Client: The target is YoeB, a putative mRNA interferase from Bacteroidota. What is its binding site like?

Consultant: It is a helical surface mixing charged and hydrophobic side chains, next to a glycine-rich loop. All structures and outcomes here are computed predictions, not laboratory measurements.

Client: The target sequence is: MIFQIKLSDEAEKDILSFRKSGNKSALKKIDIFIDELRINPYSGTGKPERLKHKNGNIWSRRIDSKNRLVYSVEENIVTVEIISAKGHYGDK

The starting 65-residue minibinder is: QYDFTPGEAERIARELDRLLDKFIAAFEAGDRREERRSYRELVEARRRYFPGAPFMTLEEYLRRQ

Here is the predicted structure of the unmutated complex.
């Protein structure tokens, strides 16, 4: 099973922000995570963790001390949507 | 398709994270030879744990740079 990857408008803005600020390591980790998300959204690098306080099947992977990749997994349509890549998404 | 016990999943995640950290460190150092080597090691480890999975090859990775 191969998941399709969609980026939200917020995730696209976050990724652009990493490019503009020269955070190349964050961009590399995001590439690695996306490659893994296509295969298994629940296991892999970045310490995948379910965000139980959010509605839906929402997960995060750690990019660095400041940033998480947050995504939803929609198994019925075999799709992962990247929701955000900057900050800690709704933890505050 | 890929069924791991919680203990197995944790061990796999730790190994893959170590390999990812090695790759990122090589990338940050500008060490292109080590970057390529460490990327290949990461993909090889992924293939051990997710057999048959079409992870991005080194050649595909390099083409996207």
């Amino acid at each position: 099973m191969i998941f399709q990857i969609k980026l939200s408008d917020e995730a696209e803005k976050d990724i652009l922000s990493f490019r503009k600020s020269g955070n190349k390591s964050a961009l590399k980790k995001i590439d690695i995570f996306i490659d893994e998300l296509r295969i298994n959204p629940y296991s892999g690098t970045g310490k995948p963790e379910r965000l139980k306080h959010k509605n839906g099947n929402i997960w995060s992977r750690r990019i660095d001390s400041k940033n998480r990749l947050v995504y939803s997994v929609e198994e019925n349509i075999v799709t992962v949507e990247i929701i955000s890549a900057k900050g800690h998404y709704g933890d505050k | 398709q890929y069924d791991f016990t919680p203990g197995e999943a944790e061990r796999i995640a730790r190994e893959l994270d170590r390999l990812l950290d090695k790759f990122i460190a090589a990338f940050e150092a500008g060490d292109r030879r080590e970057e390529r080597r460490s990327y290949r090691e990461l993909v090889e480890a992924r293939r051990r744990y997710f057999p048959g999975a079409p992870f991005m090859t080194l050649e595909e990775y390099l083409r996207r740079q």

The first trial changes the binder by Tyr2Leu/Glu28Ser. What happens?

Consultant: Tyr2, in the opening loop, grazes target Ile39 and Asn40, while Glu28 in helix 1 lies against target Ser25 and hydrogen-bonds to it. Predicted affinity falls sharply. Ser28 keeps the bond without the packing, and Leu2 has no stable contact. Either smaller side chain could be responsible, and the starting design remains the current lead.

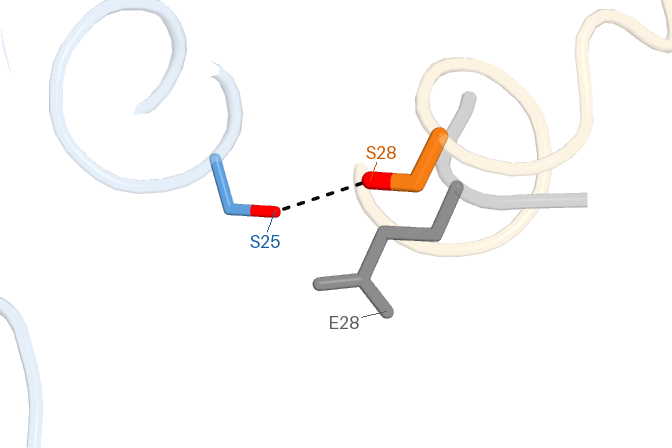
Glu28Ser is shown beside target Ser25, with the old side chain gray, the new one orange and the target blue. These views use one predicted model apiece and draw its polar contacts as dashes; the discussion ignores those that don't recur across predictions.

Client: What about Tyr2Asn/Phe50Leu?

Consultant: Besides the lightly engaged Tyr2, this replaces a loop phenylalanine resting on target Asn40 and Ser43. The pair is predicted to be strongly deleterious. Asn2 disengages, Leu50 meets target Ser43 and Gly44, and binder Ala53 and Pro54 each lose a contact. The aromatic rings may help seat this end of the binder.

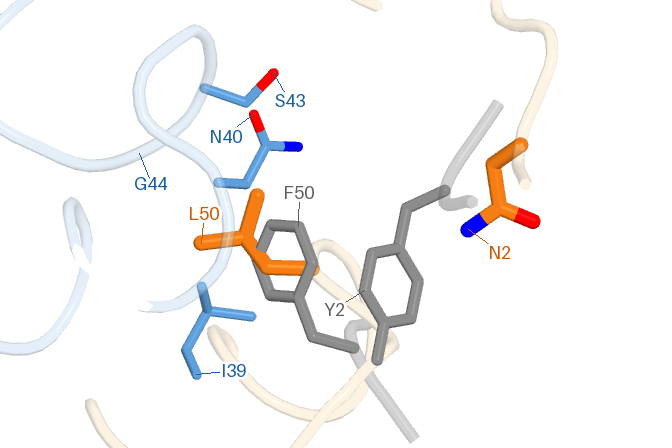
Phe50Leu and Tyr2Asn appear with target Ile39, Asn40, Ser43 and Gly44.

Client: And Tyr2Leu/Phe23Val?

Consultant: Tyr2 changes along with Phe23, which reaches from helix 1 to target Lys28 and Ile32. Predicted affinity falls. Neither replacement holds a contact, and binder Tyr61 and Gln65 lose their hydrogen bonds to target Lys28. Valine is probably too short to fill the ring's place.

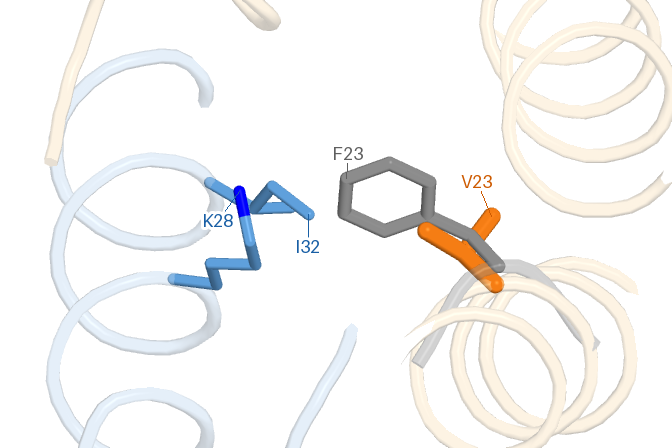
Phe23Val is shown with target Lys28 and Ile32.

Client: How does Phe23Arg/Tyr39Trp fare?

Consultant: Phe23 and Tyr39, on helix 2, both touch target Ile32. There is a large drop in predicted affinity, and the binder can no longer be placed reliably. A charge beside isoleucine or an oversized ring could each disturb the packing.

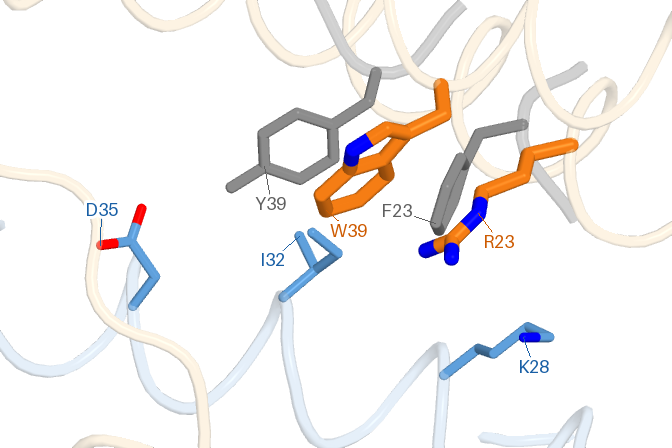
Phe23Arg and Tyr39Trp appear with target Lys28, Ile32 and Asp35.

Client: What does Tyr2Lys/Phe23Lys do?

Consultant: Lysines replace the rings near target Ile39 and Ile32, respectively. Predicted affinity falls steeply, leaving no trustworthy arrangement to inspect. Position 23 plausibly needs hydrophobic bulk, although none of these trials changes it alone.

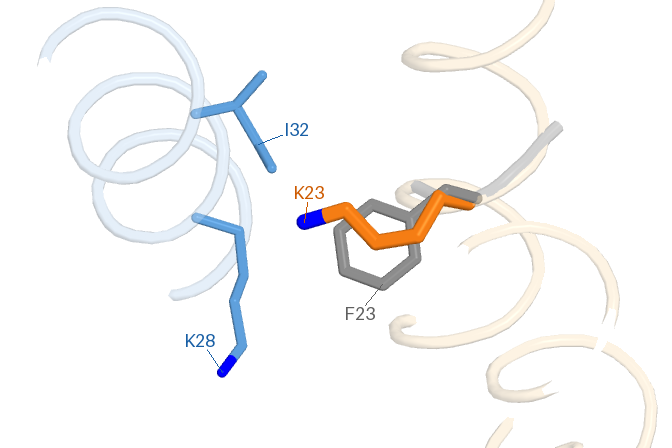
Phe23Lys is overlaid on the earlier design's pose, beside target Lys28 and Ile32.

Client: Next is Leu16His/Phe27Tyr, both in helix 1.

Consultant: Leu16 sits against target Gly44, and Phe27 against target Lys24 and Lys28. The combination is predicted to be highly deleterious. Tyr27 keeps both contacts, whereas His16 only brushes target Thr45. That suggests lost leucine packing, though the added hydroxyl at 27 may also carry a cost.

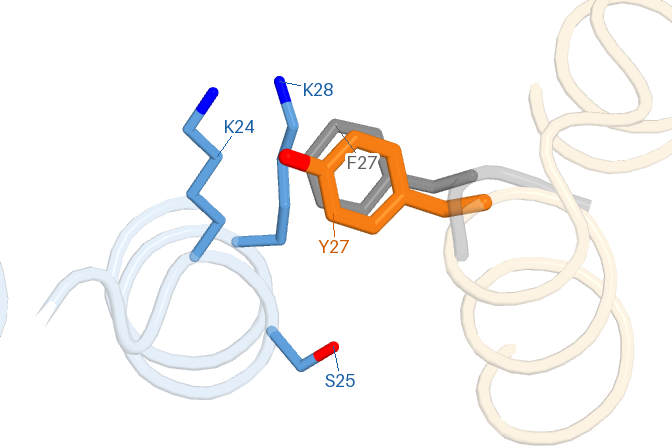
Phe27Tyr is shown with target Lys24, Ser25 and Lys28.

Client: What about Val43Leu/Tyr49Phe?

Consultant: Both lie in helix 2, without lasting target contacts. Predicted affinity rises, and this becomes the current lead. The new residues also stay off the target, so contacts do not explain the gain. Better packing within the binder is one possibility.

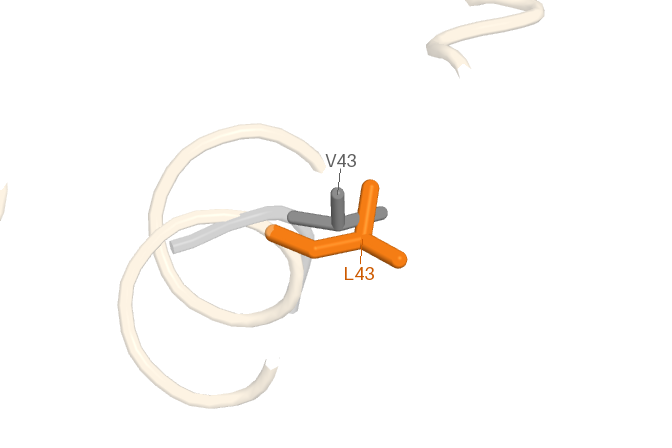
Val43Leu is shown with no target residue close enough to draw.

Client: On that background, what does Glu28Arg/Arg46Asp do?

Consultant: Glu28 bonds to target Ser25. Arg46, in helix 2, forms salt bridges with target Asp35 and Glu36 and a hydrogen bond to the Ile32 backbone. Reversing both charges lowers predicted affinity greatly, and the binder's placement becomes uncertain. Aspartate is likely repelled by the two target acids, though Arg28 may contribute.

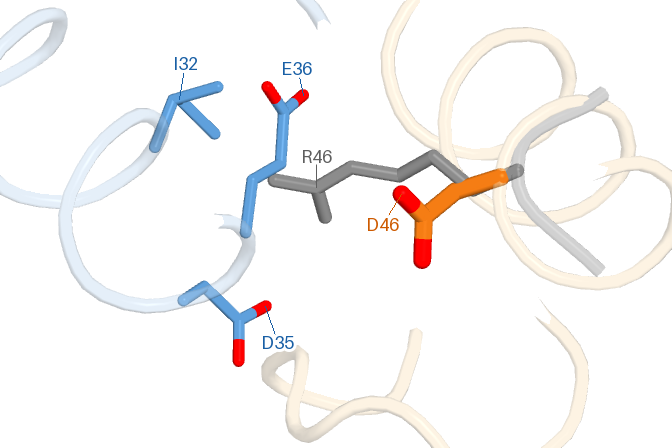
Arg46Asp is overlaid on the earlier design's pose, with target Ile32, Asp35 and Glu36.

Client: And Tyr39Phe/Phe55Asn?

Consultant: Tyr39 touches target Ile32, while the loop residue Phe55 covers target Glu36 and Ile39. This is predicted to be severely deleterious, and no dependable complex emerges. Small, polar asparagine would cover isoleucine poorly, but removing the tyrosine hydroxyl may matter too.

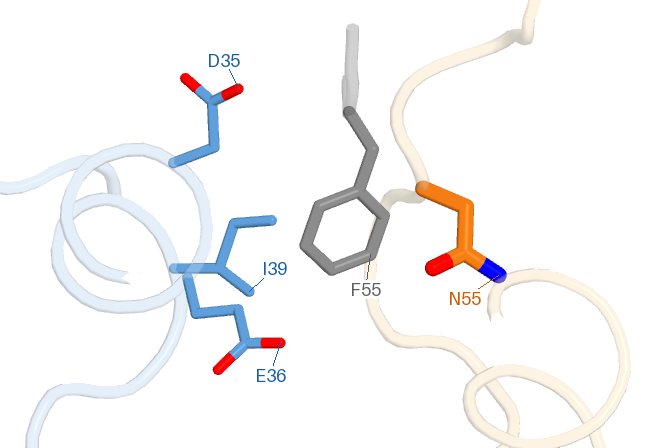
Phe55Asn appears with target Asp35, Glu36 and Ile39.

Client: How about Glu35His/Phe55His?

Consultant: The same Phe55 changes, now with Glu35, a helix 2 residue lacking a regular target partner. Predicted affinity falls. His35 stays unengaged and His55 only skims target Ile39, while binder Arg46 and Met56 lose their bonds to target Asp35. Both replacements at 55 fit a preference for a hydrophobic ring.

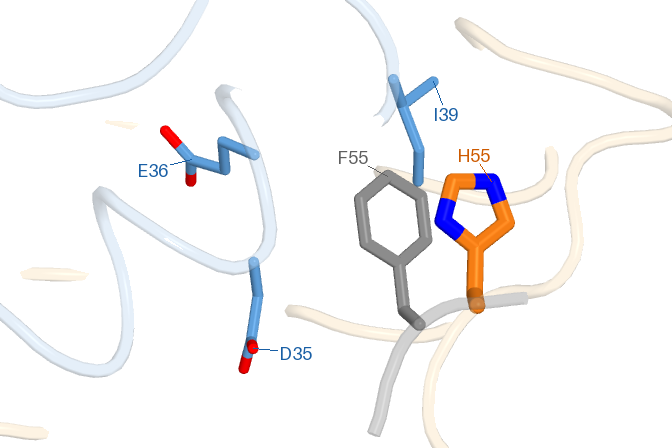
Phe55His appears with target Asp35, Glu36 and Ile39.

Client: What happens with Arg46Lys/Phe50Tyr?

Consultant: Arg46 engages target Ile32, Asp35 and Glu36, and Phe50 leans on target Asn40 and Ser43. The pair is predicted to be beneficial and joins the current lead. Lys46 retains only the packing and salt bridge with target Glu36, but Tyr50 hydrogen-bonds to target Ser43 and the Gly44 backbone. Its hydroxyl probably suits the loop's exposed polar groups, though this trial cannot separate the mutations.

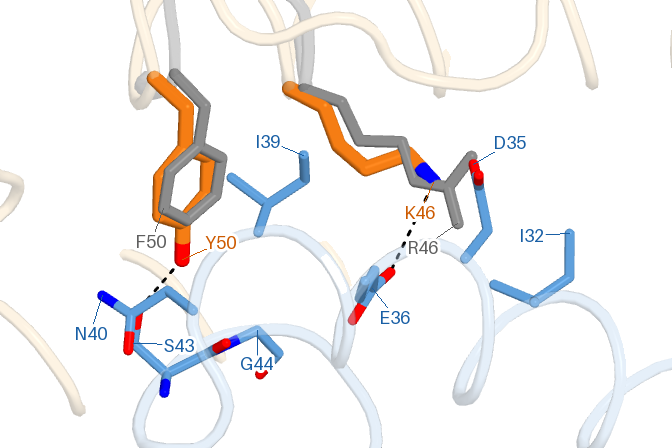
Arg46Lys and Phe50Tyr are shown with target residues including Asp35, Glu36, Ser43 and Gly44.

Client: Next comes Ala13Thr/Ala53Asn.

Consultant: Ala13 in helix 1 just reaches target Gly44, and Ala53 in a loop touches target Ile39. Predicted affinity declines, even though Thr13 bonds to the target's Gly44 backbone and contacts Lys47. Asn53 still meets target Ile39, where a polar amide may cost more than the new bond provides.

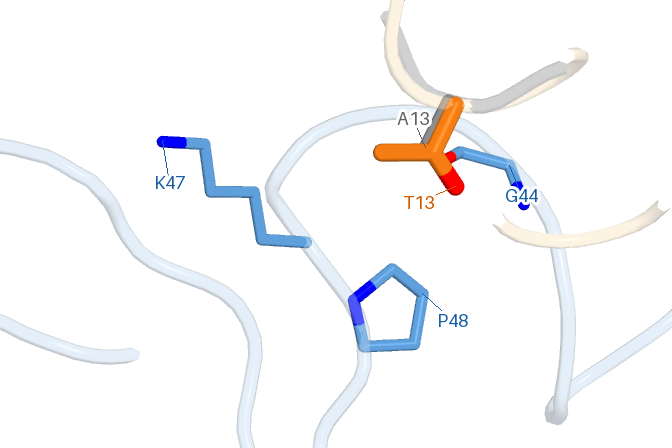
Ala13Thr is shown with target Gly44, Lys47 and Pro48.

Client: What about Ile24Val/Tyr50Phe?

Consultant: Ile24 in helix 1 spans target Lys28 and Lys29, while Tyr50 bonds to target Ser43 and Gly44. The loss in predicted affinity is large. Val24 reaches only Lys29, and Phe50 touches Ser43 without either hydrogen bond. This supports a role for the hydroxyl, with reduced packing at 24 another possible cause.

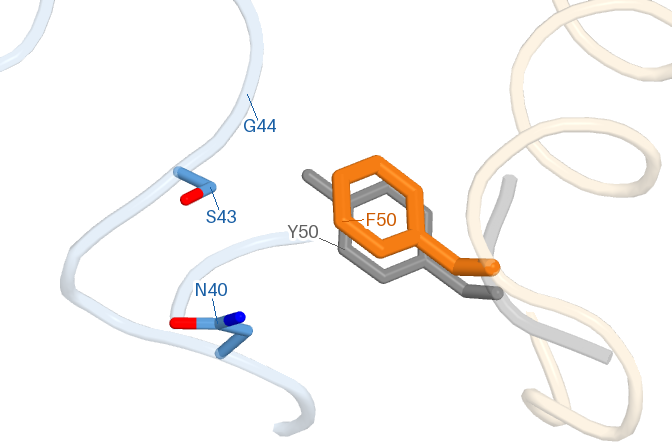
Tyr50Phe appears with target Asn40, Ser43 and Gly44.

Client: And Tyr2Phe/Lys46Tyr?

Consultant: In the current lead, Tyr2 rests on target Ile39 and Lys46 pairs with target Glu36. The change is predicted to be deleterious. Phe2 makes only a glancing contact, and Tyr46 trades the salt bridge for a hydrogen bond. A neutral side chain presumably complements this acidic patch less well.

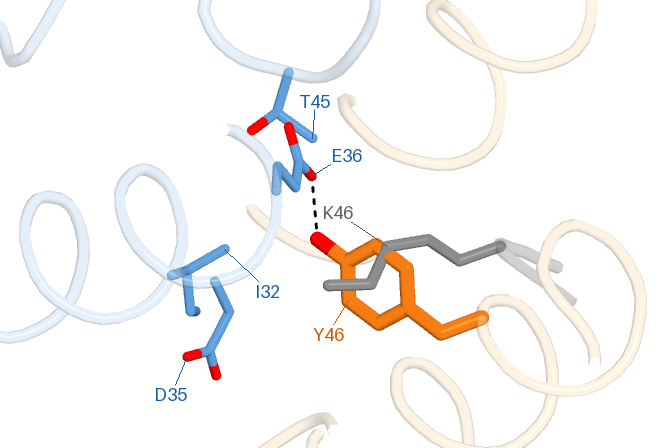
Lys46Tyr is shown with target Ile32, Asp35, Glu36 and Thr45.

Client: How does Gln1Thr/Met56Tyr fare?

Consultant: Gln1, at the binder's tip, touches target Met1. The loop residue Met56 lies against target Asp35 and bonds to it through its own backbone. Predicted affinity is essentially unchanged, so the current lead stays. Thr1 loses its contact, while Tyr56 keeps both interactions and adds target Arg38. A backbone bond can survive a side-chain swap, which may explain the tolerance.

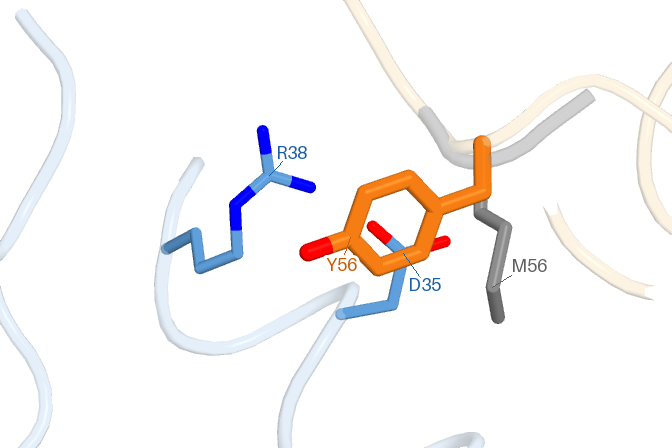
Met56Tyr appears with target Asp35 and Arg38.

Client: What does Leu16Ile/Glu28Met do?

Consultant: Leu16 covers target Gly44, and Glu28 hydrogen-bonds to target Ser25. Predicted affinity goes down. Ile16 contacts target Thr45 instead, and Met28 lies along target Lys24 and Ser25 without that bond. The altered branching or the missing polar partner could account for it.

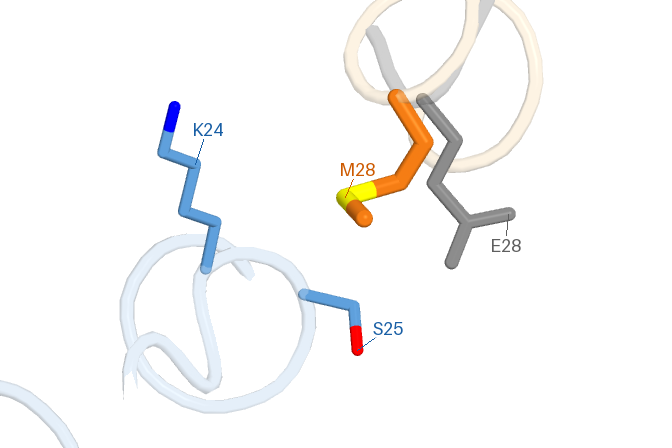
Glu28Met is shown with target Lys24 and Ser25.

Client: What about Ala13Ser/Arg18Pro?

Consultant: Both are in helix 1, where Ala13 grazes target Gly44 and Arg18 has no persistent target contact. The mutations are predicted to be beneficial, and both enter the current lead. Ser13 hydrogen-bonds to the backbone of target Lys47, and binder Leu16 adds contact with target Thr45. Pro18 stays off the target. Proline usually strains a helix, but might adjust this one usefully. The serine bond may help, although threonine also gains a bond here in a losing pair, so the credit is uncertain.

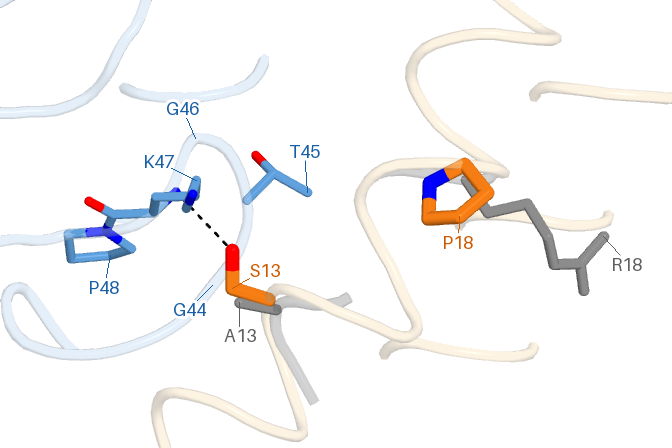
Ala13Ser and Arg18Pro appear with the target loop from Gly44 to Pro48.

Client: And Asp17His/Ile24Asp?

Consultant: Asp17 in helix 1 touches target Thr45 and bonds to the Gly46 backbone, while Ile24 rests on target Lys28 and Lys29. Predicted affinity drops heavily, and the binder shifts. His17 disengages, while Asp24 takes over the contacts with target Thr45 and Gly46 and forms a salt bridge with Lys29. Binder Tyr2, Phe4 and Leu16 lose contacts, suggesting that the relocated acid pulls the helix out of register.

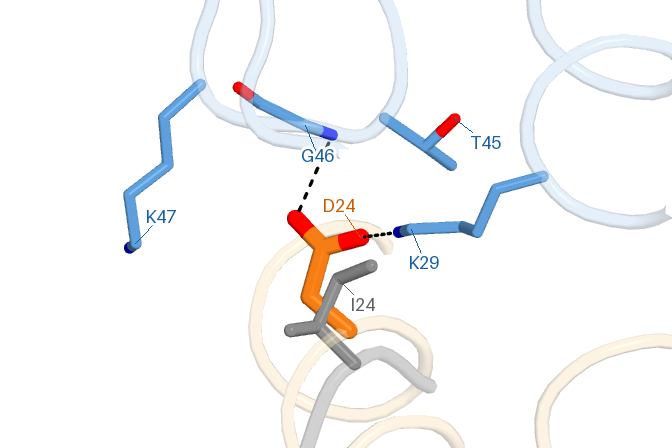
Ile24Asp is shown with target Lys29, Thr45, Gly46 and Lys47, with the old binder overlaid on the new pose.

Client: Which design is best overall?

Consultant: The one carrying Val43Leu/Tyr49Phe, Arg46Lys/Phe50Tyr and Ala13Ser/Arg18Pro. Its predicted affinity is far above the starting design's, and its interface is modelled with confidence.

Its sequence is: QYDFTPGEAERISRELDPLLDKFIAAFEAGDRREERRSYRELLEAKRRFYPGAPFMTLEEYLRRQ

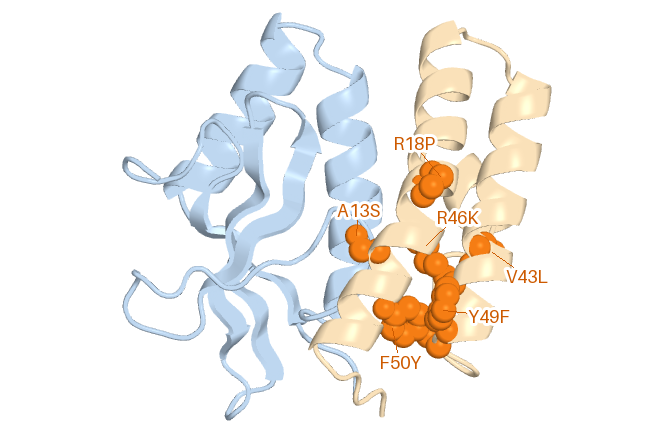
The final complex is shown with the target pale blue, the binder pale orange and the side chains changed from the start as orange spheres.

Client: So what does this target want from a binder?

Consultant: Every trial pairs two mutations, so individual preferences are inferences. On the target helix, the predictions favor hydrophobic coverage. Binder Leu20, Phe23, Ile24, Phe27 and Tyr39 cover target Ile32 and the nearby lysines, whose long carbon chains offer packing surface. Binder Tyr2, Ala53, Pro54 and Phe55 gather around target Ile39. Alongside these, the predictions favor a positive side chain at binder position 46, facing target Glu36, and glutamate at 28, facing target Ser25.

At the target's loop from Ser43 to Lys47, they favor hydrogen bonds from binder Ser13, Asp17 and Tyr50, largely to backbone, with Leu16 lying against it. Binder Pro18, Leu43 and Phe49 accompany predicted gains without steady target contacts, and positions 1 and 56 appear tolerant.

The predictions argue against small or charged residues at binder positions 23 and 24, polar replacements at 55, an acid at 46, and giving up the tyrosine at 50. A new contact alone is no assurance of higher predicted affinity, especially when it displaces existing ones.